# A nanobody at the surface of a bacterial multidrug transporter

We started with a nanobody, a single antibody domain of 121 residues, set against a bacterial multidrug transporter. The target sequence may represent just one domain of that protein. Every structure and every effect on binding you will meet here was inferred by computation, and none was observed in an experiment.

The target: MAKILITGTHGVEDPTKAGLTFIAAKGAKEAGHDVTISLLGDATILMKSAVRDSIVPVGLSPLKEIFQFSVDNKMPIFI

The starting nanobody: QVQLVESGGGLVQAGGSLRLSCAASGFTGSIVLSAWYRQAPGKEREWVAAIESRDGKTRYADSVKGRFTISRDNAKNTVYLQMNSLKPEDTAVYYCNVVIRDRRGNFNEYWGQGTQVTVSA

This is the structural model for those sequences.
Amino acid sequence: MAKILITGTHGVEDPTKAGLTFIAAKGAKEAGHDVTISLLGDATILMKSAVRDSIVPVGLSPLKEIFQFSVDNKMPIFI
Amino acid sequence: QVQLVESGGGLVQAGGSLRLSCAASGFTGSIVLSAWYRQAPGKEREWVAAIESRDGKTRYADSVKGRFTISRDNAKNTVYLQMNSLKPEDTAVYYCNVVIRDRRGNFNEYWGQGTQVTVSA
């Protein structure tokens, strides 16, 4: 088990990279690591529900679903 | 003080059309995202459509694709929802939502008061 910080820097301008932040966090959590998420700059918009509702990353699950995994597994999200 | 004023709701027969407006005022900074939600009695609030201010990209819930069109007028800070081919199941209170980037770079989310849309059979 490691302590892992996942940093996201993209918001509505790059839906795929915005989603990848949470996909990486999910993968690390499922591997048994202690995961913290940090949202910087444009990524801080992802804390707004309308943004999460509106973004569907290309080839990935809807952002609201992958974000909800972090919430359900109590991963801290800092901005 | 930020205000969002929705208008354009009303009673309409199935197959008809309505155009909702949401005018934003009382803020500094810029609107980044505008969206419409709806809530029918006894149901959870449902995302309907969104438009990004920067490039005008739009997204829609599957239940309204092809019937609803979201648009905006940047000069008036107003977002619109054109609702065509209305069905009784579209009956709901419609809420506008905007996300504003303030001058410090922080994002703030605001909701309107809602406007009733009723679609009769």

Numbering runs straight along each chain, without an antibody scheme, and substitutions always refer to the binder.

The nanobody lay across a patch of helices and loops. In CDR3, V99 and F107 rested on the target's I45, R101 formed a salt bridge with its D42, and E109 reached its K48, S49 and A50. In CDR1, V32 also met the target's I45, while L33 lay against its A50, V51 and S54. Framework residues Y37 and W47 hydrogen-bonded to the target's D53 and S54 respectively, and R59 in CDR2 bonded to that serine's backbone. This design was our first running best.

## CDR3 and the target's D42 to A50

We begin with E52D+E109G. The binder's E52 only grazed the target's V12, while E109 leaned on the target's K48 and hydrogen-bonded to S49 and the A50 backbone. By the model's reckoning, this variant was a weaker binder than the running best. It could not be placed with confidence. Glycine has no side chain to make those bonds, a plausible cause, though position 52 changed too.

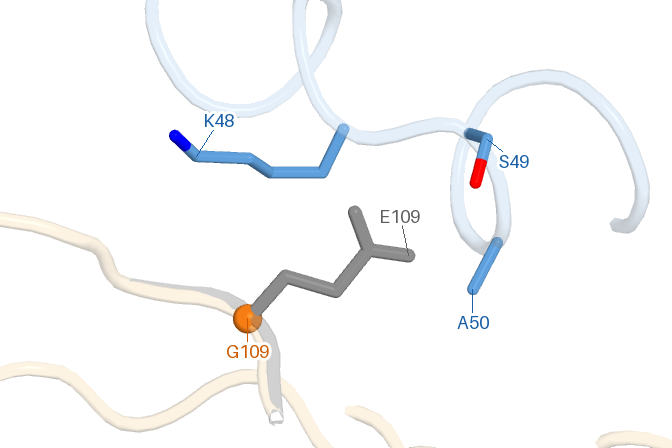
E109G laid onto the earlier pose near the target's K48, S49 and A50, with the old side chain gray, the new one orange and target residues blue. In every panel, a dashed line is a polar contact in that particular model; the text counts only contacts that most of the models share.

Next came R54S+F107D. The binder's R54 had scarcely reached the target's E13, whereas F107 covered the target's D42, T44 and I45 and made a backbone hydrogen bond to K48. The short version: worse predicted binding. No reliable pose emerged. Swapping a ring for a negative charge beside the target's acidic D42 looked the likelier problem of the two.

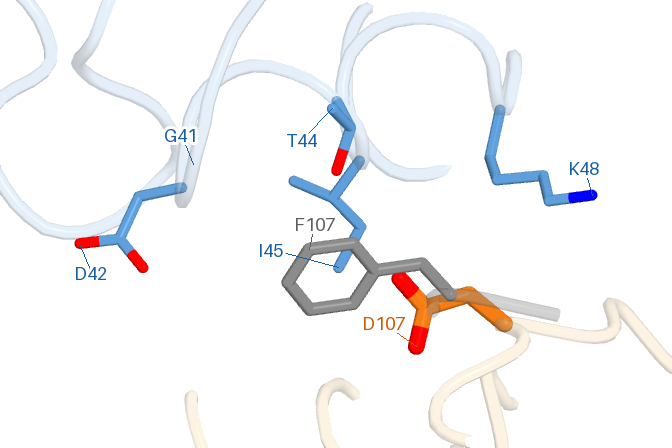
F107D beside the target's G41, D42, T44, I45 and K48.

F107G, on its own, removed that same ring from the target's D42, T44 and I45. When we put it into the binder, predicted affinity fell. The model no longer settled on a pose. Glycine can still make backbone hydrogen bonds, so the loss probably came from the missing ring, and perhaps from a floppier loop.

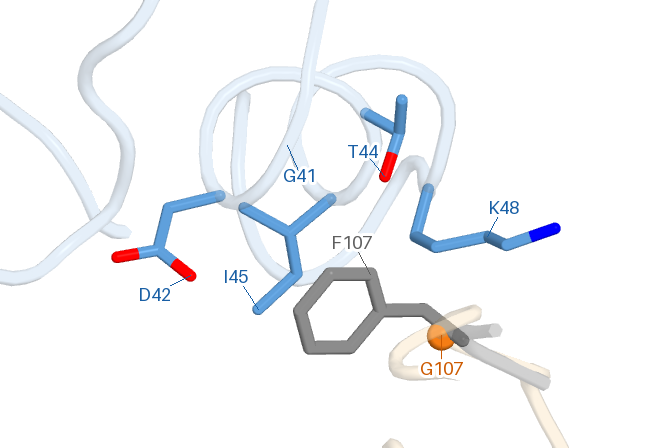
F107G laid onto the earlier pose, with the target's G41, D42, T44, I45 and K48.

R101Y+N108Y replaced the arginine paired with the target's D42 and an asparagine that just brushed its K48. With both present, the binder's hold was expected to loosen. Its position became uncertain. Tyrosine cannot form a salt bridge, which may explain this, although the added bulk at 108 could also have mattered.

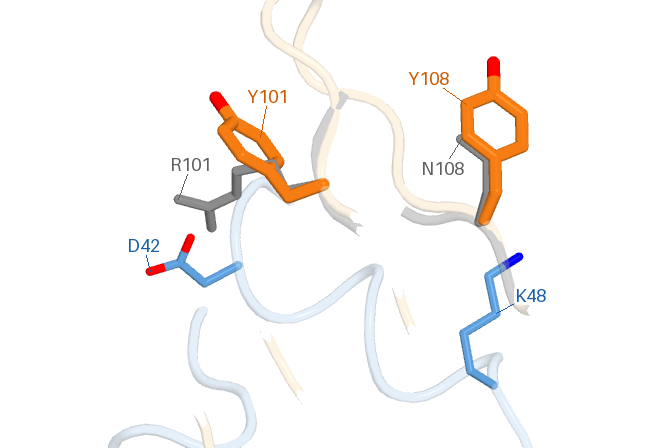
R101Y+N108Y laid onto the earlier pose near the target's D42 and K48.

R101K+E109V changed that arginine again, along with the glutamate bonded to the target's S49 and A50. The model judged this variant weaker than the running best. There was no dependable structure to inspect. Lysine kept the positive charge with a shorter reach, while valine offered neither charge nor side-chain hydrogen bonds, so either could have contributed.

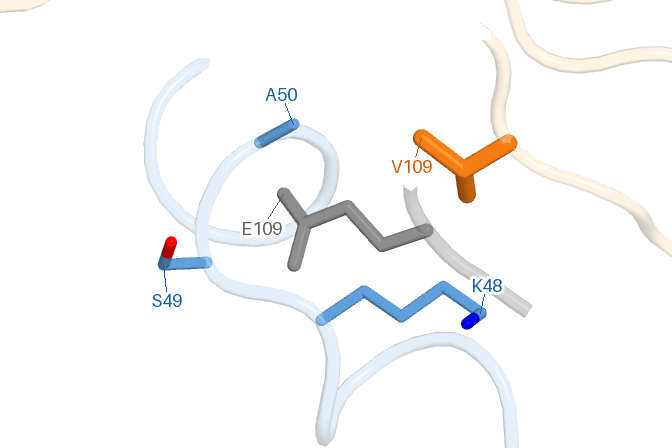
E109V beside the target's K48, S49 and A50.

V32A+F107I altered two residues that both rested on the target's I45. In short, binding was expected to be worse. The pose was left in doubt. Both replacements were hydrophobic but smaller, suggesting that greasy character alone was not enough to cover this patch.

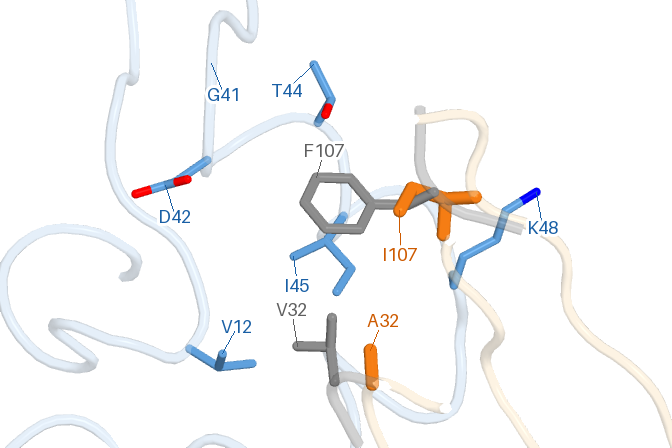
V32A+F107I with the target's V12, G41, D42, T44, I45 and K48.

Now consider V99D, at a valine tucked against the target's I45 and K48. With this substitution in the binder, computed affinity dropped. No convincing arrangement was found. You might expect aspartate to welcome a nearby lysine, but burying a charge against isoleucine probably cost more than any attraction repaid.

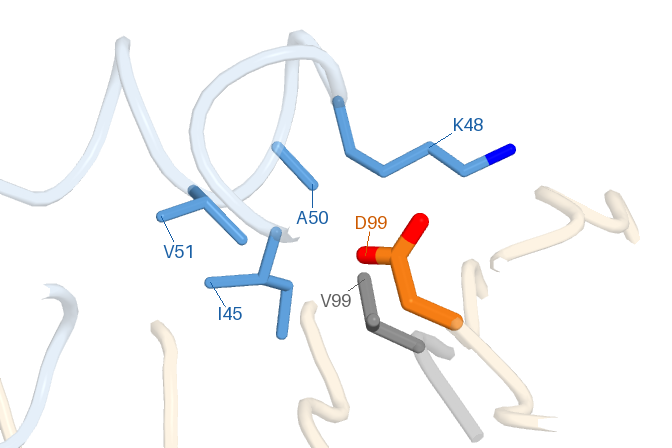
V99D among the target's I45, K48, A50 and V51.

## The rim and the polar contacts

A50K+R54I changed two marginal CDR2 contacts: the binder's A50 lightly touched the target's S54, and the binder's R54 the target's E13. Once these were present, the modelled hold loosened. The binder had no well-defined placement. Such faint contacts explain little, though a long, charged lysine may not have fitted where alanine sat.

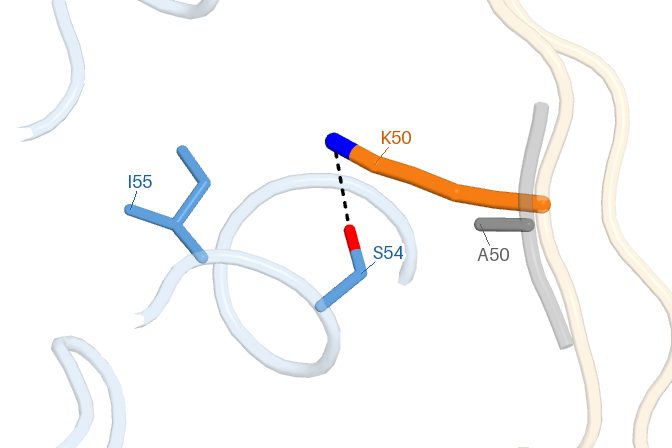
The binder's A50K near the target's S54 and I55.

N97D+R101Y involved an asparagine at the fringe of the target's A50 and, again, the partner of its D42. By the model's estimate, the variant bound less well than the running best. Its pose was unreliable. Losing the salt bridge was a reasonable suspect, but position 101 had never changed alone.

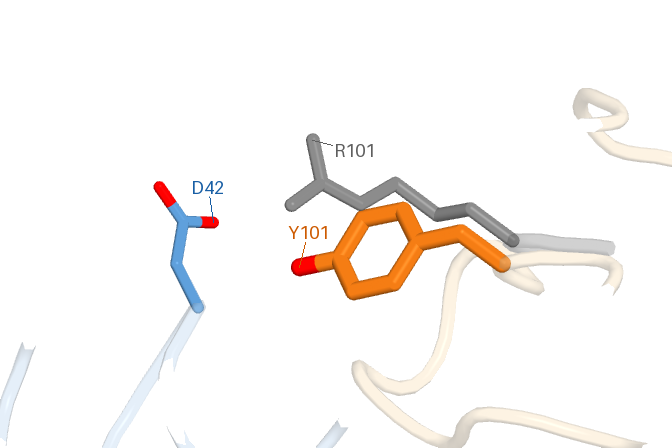
R101Y laid onto the earlier pose beside the target's D42.

E109I changed only the glutamate facing the target's K48, S49 and A50. The computed verdict was poorer binding. The model could not commit to a pose. Here the effect belonged to one position, and it suggested that this polar site, next to a lysine, preferred an acid to a hydrocarbon.

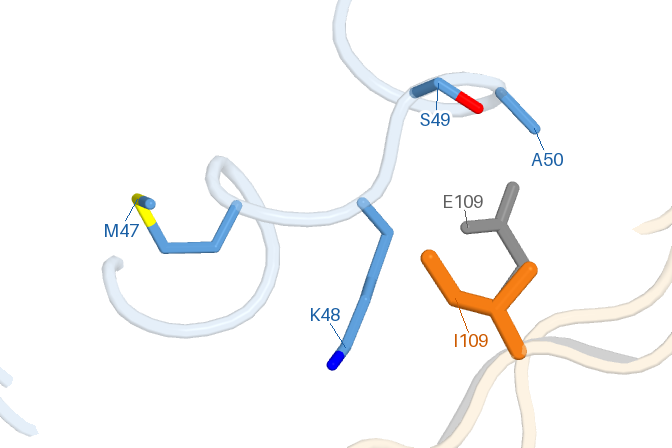
E109I laid onto the earlier pose, with the target's M47, K48, S49 and A50.

## CDR1 and its neighbors

V32I+V99I added a carbon to each of two valines on the target's I45, with V99 also touching its K48. When these went into the binder, predicted affinity rose. The isoleucines kept the same partners, perhaps filling the space more fully, though we could not divide the credit. The gain came even as L33 left the target's A50 and E109 lost its packing on the target's K48 and its bond to S49. This became the running best.

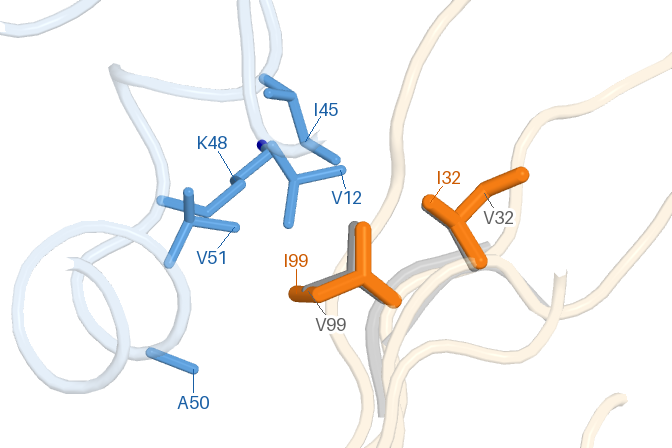
V32I+V99I with the target's V12, I45, K48, A50 and V51.

On that background came L33F+E109D. By then L33 rested only on the target's V51, and E109 hardly reached its K48, S49 and A50. With the pair present, the hold was predicted to tighten greatly. F33 spread across the target's V12, A50 and V51, and D109 packed against its K48 and formed a salt bridge there. A broader nonpolar surface and a better placed charge could both have helped. Elsewhere, R59 gained a bond to the target's V12 backbone and packing on S54, while W47 lost its bond to the target's S54 and F107 its contact with D42. Both substitutions were carried forward.

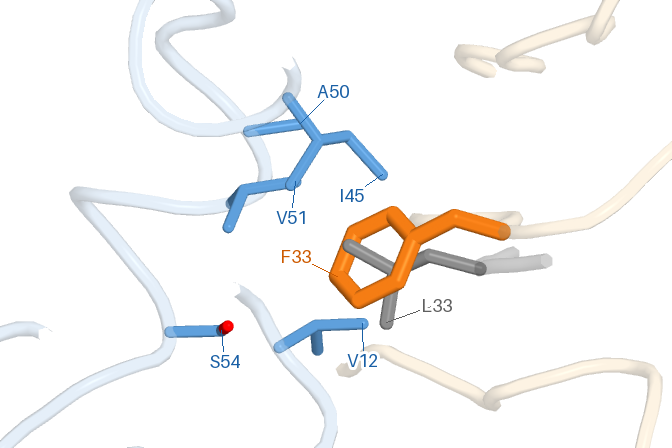
L33F among the target's V12, I45, A50, V51 and S54.

S34T changed a CDR1 serine with no steady contact with the target. By the model's reckoning, this variant was a stronger binder than the running best. Threonine made no lasting contact either, although R59 gained a hydrogen bond to the target's S54 and I32 slipped off its I45. The contacts did not really explain the result; perhaps the branched side chain steadied the neighboring F33. T34 joined the running best.

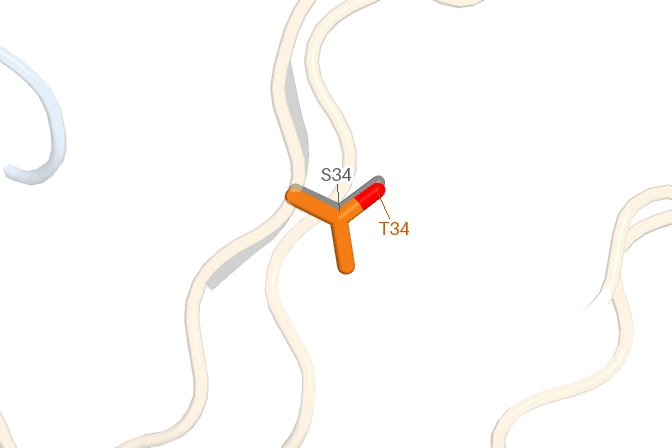
S34T, with no target residue close enough to be drawn.

## Around the target's V12, K48 and S54

E52T+D109E changed a glutamate now lying against the target's V12 and the aspartate paired with its K48. The short version: binding was predicted to be weaker. T52 stayed on V12, and E109 still touched K48, but the salt bridge was gone. F33 gained contact with the target's S54 and F107 with its D42, while Y37 and R59 lost bonds to the backbone of the target's A50 and V12 respectively. The longer acid may have put its charge in a poorer place, though T52 could have played a part. The running best stood.

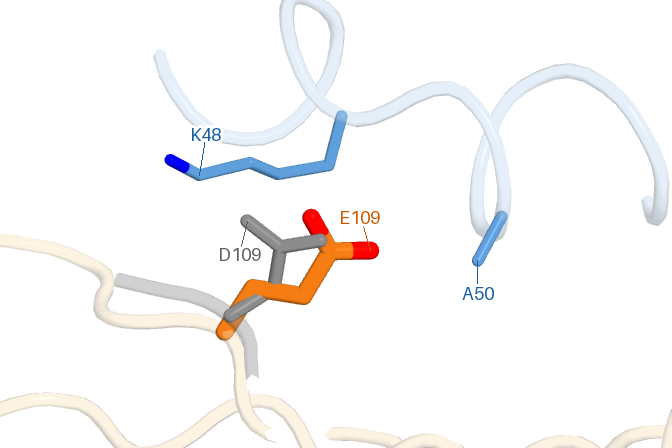
D109E beside the target's K48 and A50.

E52V+R59Y replaced that same glutamate on the target's V12, plus an arginine that bonded to the V12 backbone and both bonded to and packed against the target's S54. With these in the binder, expected affinity went up. V52 stayed on V12, and Y59 lay over the target's S54 and I55 without the arginine's hydrogen bonds. F33 extended to both those residues, I32 returned to the target's I45, and Y37 lost its bond to the target's A50 backbone. Together, the less polar side chains seemed to suit the V12 and I55 surface better than charged ones. This became the running best.

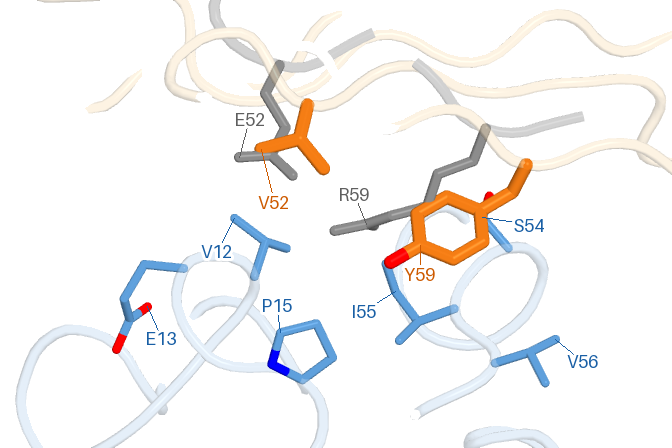
E52V+R59Y with the target's V12, E13, P15, S54, I55 and V56.

F33W+D109Q changed the ring now nestled among the target's V12, A50, V51, S54 and I55, and the acid bridging to its K48. With both present, the modelled hold loosened sharply. No trustworthy pose remained. Tryptophan may have been too large, and neutral glutamine could not keep the salt bridge; the two effects could not be separated. Neither substitution was kept.

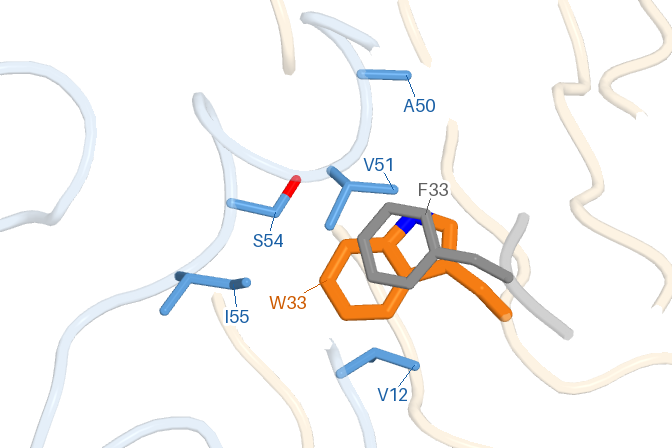
F33W among the target's V12, A50, V51, S54 and I55.

## What this surface asks of a binder

The best design overall carried V32I+L33F+S34T+E52V+R59Y+V99I+E109D. It had a confidently modelled interface and was predicted to bind far better than the start.

Its sequence: QVQLVESGGGLVQAGGSLRLSCAASGFTGSIIFTAWYRQAPGKEREWVAAIVSRDGKTYYADSVKGRFTISRDNAKNTVYLQMNSLKPEDTAVYYCNVIIRDRRGNFNDYWGQGTQVTVSA

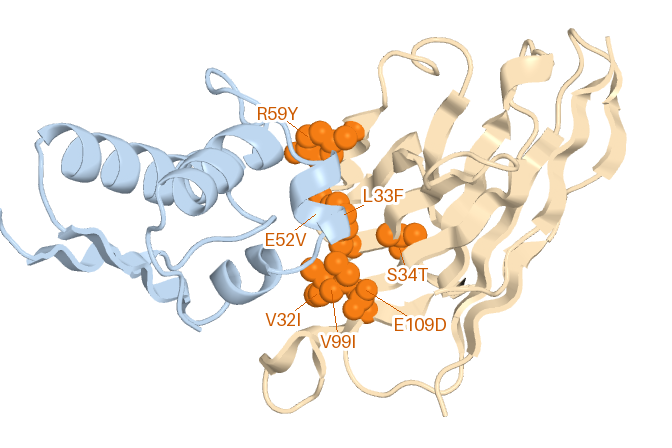
The final complex, with the target pale blue, the binder pale orange and side chains that differ from the start shown as orange spheres.

The predictions favored well-fitted nonpolar cover for two patches. Around the target's I45, that meant isoleucines at binder positions 32 and 99 and phenylalanine at 107. Across the target's V12, V51 and I55, it meant phenylalanine at 33, valine at 52 and tyrosine at 59, with threonine at 34 apparently helping indirectly.

They also favored matched polar partners: aspartate at binder position 109 for the target's K48, arginine at 101 for its D42, and the untested framework residues Y37 and W47 for its D53 and S54.

What they disfavored most clearly, from single substitutions, was removing the ring at 107, putting an acid at 99, or making 109 hydrophobic. Paired substitutions gave more tentative warnings against replacing R101, enlarging 33 to tryptophan, or putting lysine at binder position 50.